The target is a glucosamine/galactosamine-6-phosphate isomerase domain-containing protein from Microsporidia, possibly just one domain of it.

Target sequence: MGFLFTEDFNGKLYEILEGYCGKGLTLMVSGGSLQQCLDDRRYSDMDTSGWKIFYSDERADQDYLNYTSSLPFISRTNAEIHRIHTSRPLDEAVRMYSAELVDIDICLLGIGGDGHICSLPPECPELSSNDYVVALEGSFPVSPKRVTITPRFINEKVGELYFVVPGSKKKGVSAPDRSIVEKIKKDFVVILEK

The binder is a nanobody, with starting sequence: EVQLVESGGGLVQPGGSLRLSCAASGRGYGKYDKGWFRQAPGKGRELVASINQFVDLTYYPDSVEGRFTISRDNAKRMVYLQMNSLRAEDTAVYYCAAGLTLRGGRTPDYWGQGTQVTVSS

Predicted complex (target, then binder):
Amino acid sequence: MGFLFTEDFNGKLYEILEGYCGKGLTLMVSGGSLQQCLDDRRYSDMDTSGWKIFYSDERADQDYLNYTSSLPFISRTNAEIHRIHTSRPLDEAVRMYSAELVDIDICLLGIGGDGHICSLPPECPELSSNDYVVALEGSFPVSPKRVTITPRFINEKVGELYFVVPGSKKKGVSAPDRSIVEKIKKDFVVILEK
Amino acid sequence: EVQLVESGGGLVQPGGSLRLSCAASGRGYGKYDKGWFRQAPGKGRELVASINQFVDLTYYPDSVEGRFTISRDNAKRMVYLQMNSLRAEDTAVYYCAAGLTLRGGRTPDYWGQGTQVTVSS
Repeated sequence: MGFLFTEDFNGKLYEILEGYCGKGLTLMVSGGSLQQCLDDRRYSDMDTSGWKIFYSDERADQDYLNYTSSLPFISRTNAEIHRIHTSRPLDEAVRMYSAELVDIDICLLGIGGDGHICSLPPECPELSSNDYVVALEGSFPVSPKRVTITPRFINEKVGELYFVVPGSKKKGVSAPDRSIVEKIKKDFVVILEK
Repeated sequence: EVQLVESGGGLVQPGGSLRLSCAASGRGYGKYDKGWFRQAPGKGRELVASINQFVDLTYYPDSVEGRFTISRDNAKRMVYLQMNSLRAEDTAVYYCAAGLTLRGGRTPDYWGQGTQVTVSS
């Protein structure tokens, strides 16, 4: 794994994405504090009509959607948005999303305070799943029903992987949990506070 | 606008070593991942090494991992491929390449003209 330290997360993510102005891009994002780093006026000035945006995970609870938290970012783009439709039964949401997913050029993920990524807690059985997308329940105290990509999807379908950790010093987190890192078979970059 | 010129190819015995160099010029050098692809006769181009544009994070396919090493000197705008323990199957034209993303099947934005590497006794 590689480390990239920044005082300006918004500028750093813009740097990563700006070269795709007027080009095709498949972009996968998580919710949470990552979305604050993408809330930037500069994306309004880009030609993003060739972009497709996917989500790493989604809550079933419609009041706490990662989709909703991404609106400041995605509303500034002309990207084709590919949601995980968790208002439907979760097994159906998994089947629909699995059929919709494509190879991802750039994947931007947050890291939780416990080292989880996506909706995959440390040491959960789903880390070893043979499926690209799974549903899980009961692993999170808030919004416990979720649909998430797996390490297999990351390993087989993701080009460049970035973990984006605004507030990394307060969280005391500089990487995903060891149980998760063991399942990721590719190199990645972690973007941290300077 | 990036231009890439390879050098260092040649004939080498099995088990030998070669170091390829790539001189880069033009605007936008720092925006792109750098990498090396190879094309054996009758085959498509395959990525054999890449290095991330922001950090010295490298990638190698299983076929060359542990034998090939990519490096760069950004001050000199040079990219290198050290090839050790060479085998007959490494015989190919080697291309320096630059792109926003080199993995995942995306075509590089810029290519060099290529340099021949032949591994033969």

The site includes helical residues Glu15, Ile16 and Glu18, strand residues Leu4, Glu160 and Tyr162, and loops bearing Gly19, Tyr20, Lys23, Asp105 and Asp187. Numbering is sequential along each chain, without an antibody scheme. All structures and binding effects here are model predictions, and experiments might disagree.

## Mutant 1

Problem: The binder's Gln53, in CDR2, has no steady contact, while Thr101, in CDR3, rests on target Glu160. What does Q53R + T101I do?

Solution: It is predicted to boost binding and becomes the best design so far. Arg53 forms a salt bridge with Glu160 and a hydrogen bond to the target's Ile16 backbone, while Ile101 packs against Tyr20, Asp105 and Glu160. Charge pairing and extra nonpolar surface could both contribute.

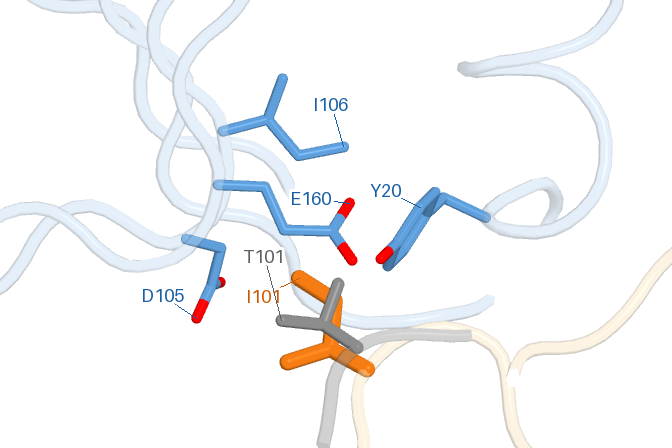
T101I (old side chain gray, new orange) beside target Tyr20, Asp105, Ile106 and Glu160 (blue). Each close-up shows one of several predicted models, with close polar atoms joined by dashes; the description keeps to bonds found in a majority of the models.

## Mutant 2

Problem: In CDR2, Asn52 grazes target Glu160 and Tyr162, and Phe54 packs against Leu4, Glu15, Ile16 and Tyr162. How does N52D + F54D fare?

Solution: It is a far poorer predicted binder, and the model cannot place it reliably. Added negative charge probably suits neither the hydrophobic patch nor the neighboring glutamates.

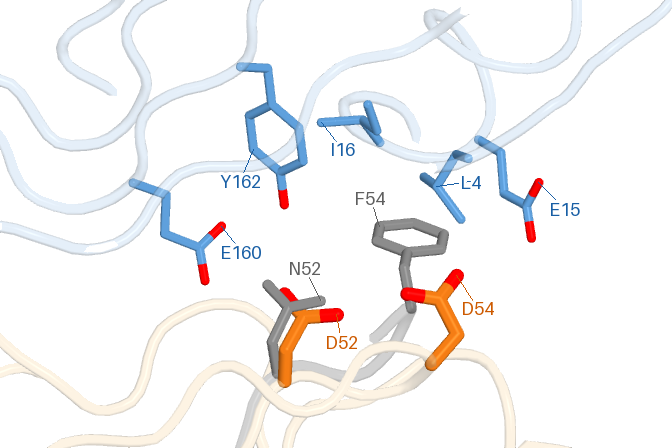
N52D + F54D, laid onto the earlier pose, with target Leu4, Glu15, Ile16, Glu160 and Tyr162.

## Mutant 3

Problem: Asp33, in CDR1, sits near the like-charged target Glu160, and Phe54 covers the Leu4 patch. What follows from D33H + F54R?

Solution: Binding is much less likely, by the model, and no dependable pose emerges. Trading the phenyl ring for a charge on a hydrophobic surface may outweigh any relief at position 33.

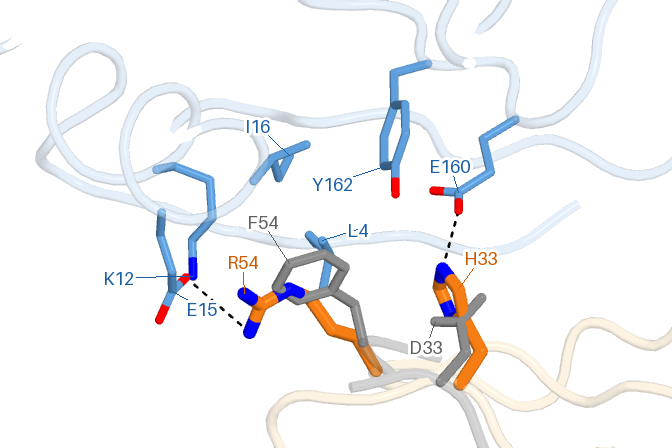
D33H + F54R near target Leu4, Glu15, Ile16, Glu160 and Tyr162.

## Mutant 4

Problem: The binder's Asp33 lies near target Glu160, while Arg53 bonds to Glu160 and the Ile16 backbone. What about D33E + R53F?

Solution: The pair is predicted to diminish binding sharply, leaving the pose uncertain. Phenylalanine can make neither of arginine's bonds, and glutamate keeps an acid near Glu160, presumably now uncompensated.

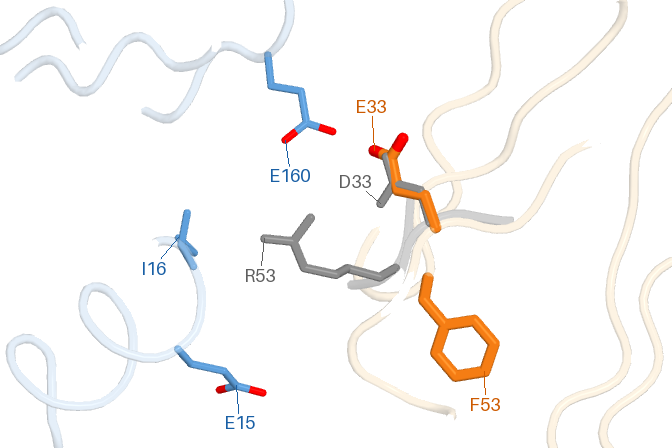
D33E + R53F, laid onto the earlier pose, with target Glu15, Ile16 and Glu160.

## Mutant 5

Problem: Asp33 still faces target Glu160, and Leu102, in CDR3, has no steady partner. How does D33N + L102K compare?

Solution: It is a better predicted binder, and both swaps carry forward. Asn33 hydrogen-bonds to Glu160, plausibly replacing repulsion with attraction. Lys102 bonds to the target's Ile104 backbone and rests on Gly159. The pose shifts, bringing binder Tyr32 onto Gly19 and Tyr20 but costing other contacts, including the salt bridge from binder Asp109 to Lys23.

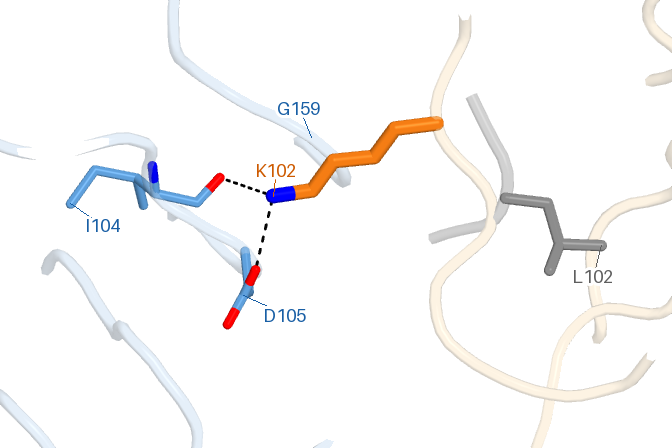
L102K, with the old binder laid onto the new pose, beside target Ile104, Asp105 and Gly159.

## Mutant 6

Problem: The binder's Asn33 bonds to target Glu160, and Leu57, in CDR2, leans on Asp187. What does N33D + L57A bring?

Solution: It is far less likely to bind, by the model, which finds no trustworthy pose. Earlier designs docked with Asp33, so renewed repulsion may be only part of the cause, alongside alanine's shorter reach.

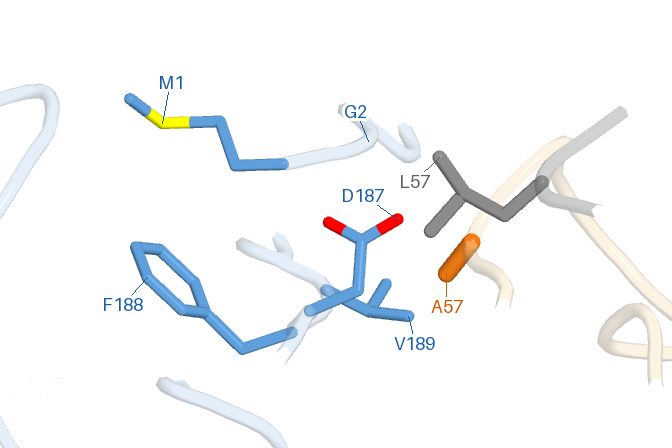
L57A near target Met1, Asp187, Phe188 and Val189.

## Mutant 7

Problem: Lys31, in CDR1, lies against target Glu18 and Gly19, while Asp109, in CDR3, just brushes Tyr20 and Lys23. What is the effect of K31L + D109E?

Solution: The pair is predicted to boost binding, making this the best design so far. Leu31 keeps the same partners, Glu109 packs on Lys23, and binder Arg106 gains packing on Asp105. Glutamate's extra length may help, and position 31 apparently needs no charge.

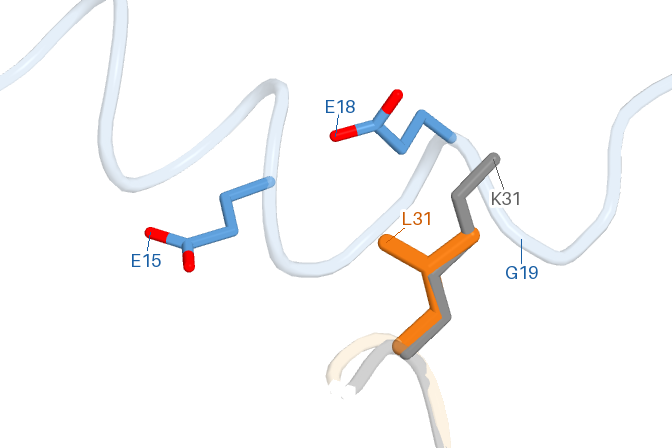
K31L beside target Glu15, Glu18 and Gly19.

## Mutant 8

Problem: The binder's Tyr32 packs on target Gly19 and Tyr20 and hydrogen-bonds to the Gly19 backbone, while Leu57 touches Asp187. How does Y32F + L57G do?

Solution: It is a much poorer predicted binder. Phe32 keeps the packing but, lacking a hydroxyl, loses the bond. Gly57 has no steady contact, though binder Val55 picks up Gly2. Either loss could be responsible.

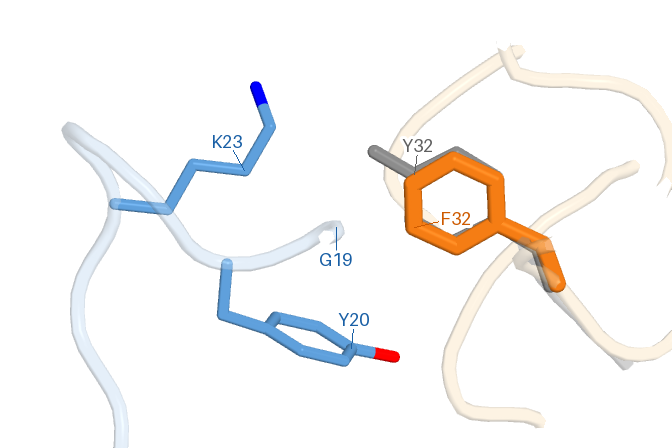
Y32F beside target Gly19, Tyr20 and Lys23.

## Mutant 9

Problem: Leu57 meets target Asp187, and Gly99, in CDR3, skims Tyr20. What happens with L57E + G99N?

Solution: Predicted binding diminishes greatly, and the model settles on no clear pose. Glu57 would put an acid beside Asp187, and a side chain at 99 might crowd or reshape the loop.

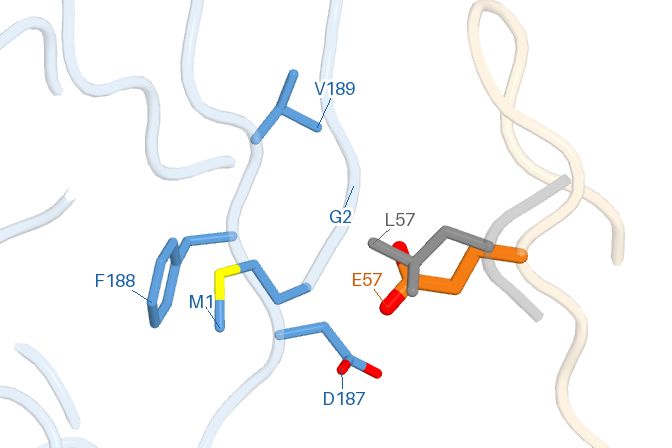
L57E near target Met1, Asp187, Phe188 and Val189.

## Mutant 10

Problem: Phe54 covers the target's Leu4 patch, while Arg106, in CDR3, salt-bridges Asp105 and bonds to the Gly24 backbone. What does F54A + R106K do?

Solution: This mutant is far less likely to bind, by the model. Ala54 only grazes Leu4, Lys106 keeps the salt bridge but loses the backbone bond, and binder Leu100 leaves Glu160. Keeping the charge seems insufficient when ring packing and a hydrogen bond go together.

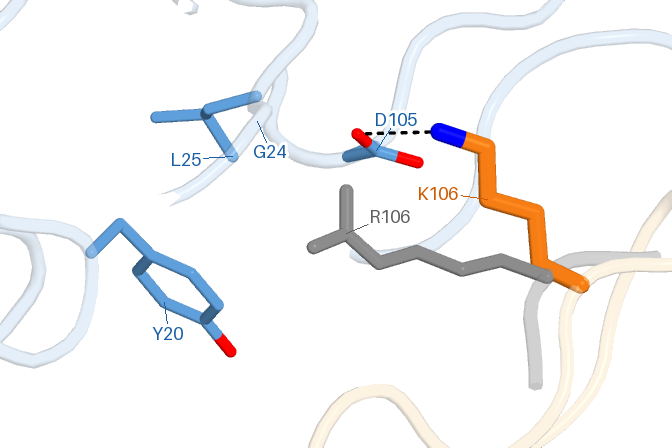
R106K beside target Tyr20, Gly24, Leu25 and Asp105.

## Mutant 11

Problem: The binder's Leu31 rests on target Glu18 and Gly19, and Phe54 on Leu4, Glu15, Ile16 and Tyr162. How about L31I + F54Q?

Solution: The result is a far poorer predicted binder. Ile31 retains only Glu18, and Gln54 only Leu4. Binder Arg53 also loses packing on Ile16, and Lys102 its bond to Ile104. A flexible amide probably substitutes badly for a broad nonpolar ring.

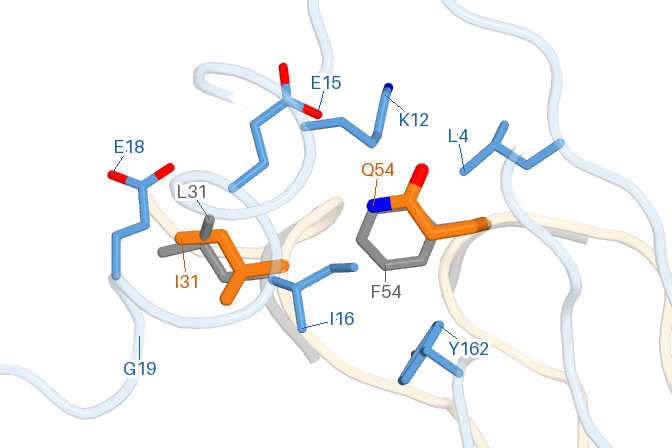
L31I + F54Q with target Leu4, Glu15, Ile16, Glu18, Gly19 and Tyr162.

## Mutant 12

Problem: The binder's Asn33 bonds to target Glu160, and Phe54 sits on the Leu4 patch. What comes of N33Y + F54W?

Solution: The swaps are predicted to diminish binding. Trp54 keeps phenylalanine's partners and adds a hydrogen bond to Tyr162, but Tyr33 has no steady contact. The pose shifts, and binder Leu31 and Tyr32 lose Gly19 while Leu100 gains it. The cost may lie in CDR1, so tryptophan alone remains an open question.

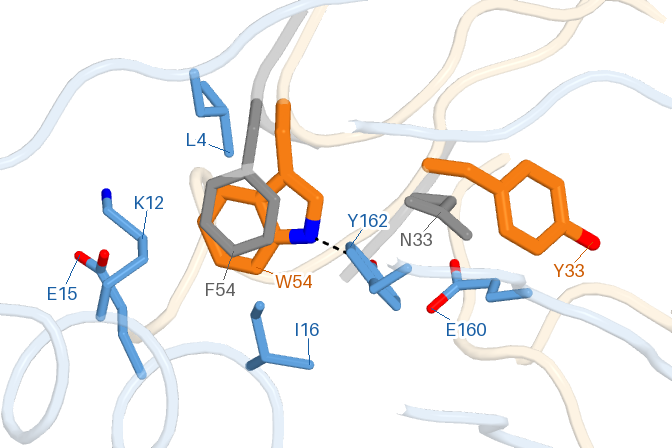
N33Y + F54W with target Leu4, Glu15, Ile16, Glu160 and Tyr162.

## Mutant 13

Problem: The binder's Gly99 skims target Tyr20, and Lys102 touches Gly159 and bonds to the Ile104 backbone. How does G99D + K102L fare?

Solution: Binding becomes much less likely, by the model. Neither new residue holds a steady contact, and CDR1 loses Gly19, although binder Leu100 reaches it and Glu109 salt-bridges Lys23. Leucine's side chain cannot replace lysine's bond, and Asp99 may disturb the loop.

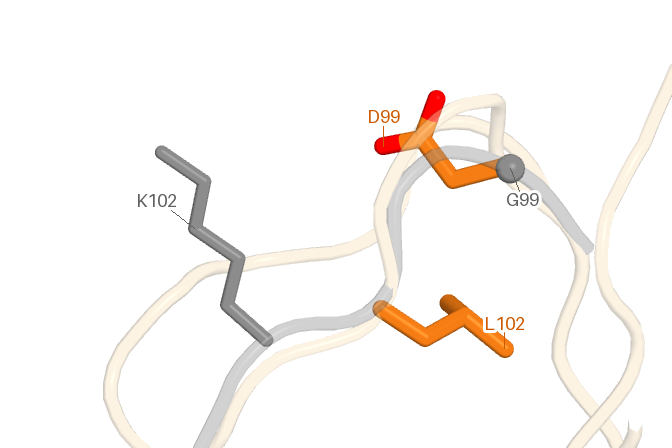
G99D + K102L, with the old binder laid onto the new pose and no target residue near enough to draw.

## Mutant 14

Problem: The binder's Leu31 lies on target Glu18 and Gly19, and Phe54 spans Leu4, Glu15, Ile16 and Tyr162. What does L31M + F54L change?

Solution: It is a poorer predicted binder. Met31 keeps the same partners, while Leu54 holds Leu4 and Ile16 but misses Glu15 and Tyr162. Leucine seems to offer suitable chemistry with too little surface.

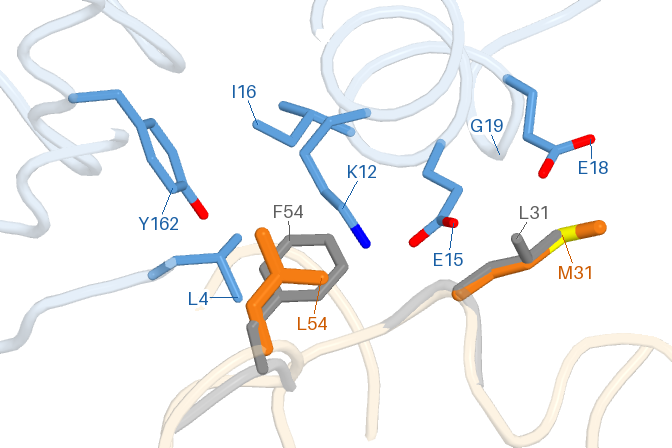
L31M + F54L with target Leu4, Glu15, Ile16, Glu18, Gly19 and Tyr162.

## Mutant 15

Problem: In CDR3, Arg103 has no steady contact, while Tyr110 packs against and hydrogen-bonds to target Lys23. What follows from R103I + Y110K?

Solution: The pair is predicted to diminish binding greatly. Neither new residue engages the target steadily, and binder Tyr32, Leu100 and Arg106 each lose some packing. Lys110 gives up tyrosine's contacts and may be repelled by Lys23.

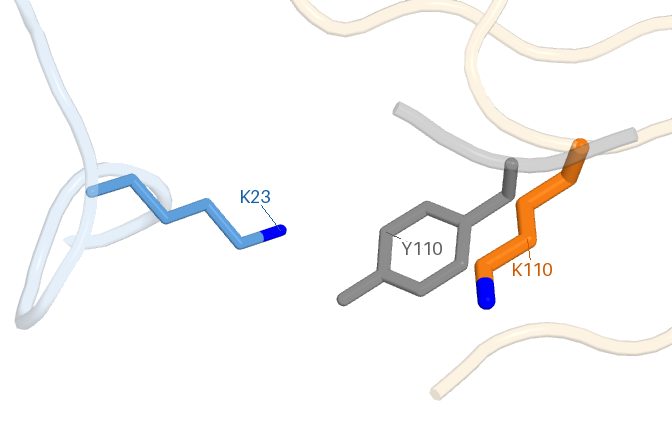
Y110K beside target Lys23.

## What the target wants

Mutant 7 is the best overall, carrying K31L + D33N + Q53R + T101I + L102K + D109E. It is a far better predicted binder than the start, with a moderately confident interface.

Final sequence: EVQLVESGGGLVQPGGSLRLSCAASGRGYGLYNKGWFRQAPGKGRELVASINRFVDLTYYPDSVEGRFTISRDNAKRMVYLQMNSLRAEDTAVYYCAAGLIKRGGRTPEYWGQGTQVTVSS

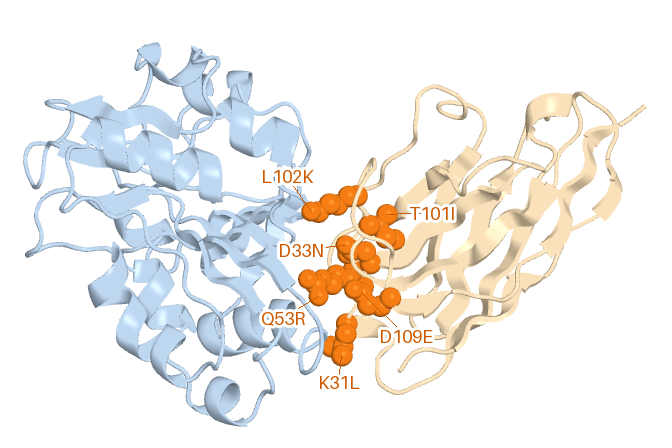
The final complex, with target pale blue, binder pale orange and side chains that differ from the start as orange spheres.

Because swaps came in pairs, individual preferences are inferences. The predictions favor a broad nonpolar ring at binder position 54, covering target Leu4, Ile16 and Tyr162, with Val55 alongside and Leu57 reaching Asp187. Around the target's acids they favor neutral or positive hydrogen-bond donors: Asn33 and Arg53 for Glu160, Arg106 for Asp105, and Lys102 for the adjacent Ile104 backbone.

At the target's Gly19 to Lys23 loop, they favor Leu31 and Leu100 for packing, Tyr32 and Tyr110 for packing plus hydrogen bonds, and Glu109 against Lys23. Leu100 also covers Asp105 and Glu160, where Ile101 no longer makes steady contact.

The predictions argue against acids facing Glu160 or Asp187, lysine at 110, small or polar residues at 54, shortening Leu57 and replacing Gly99.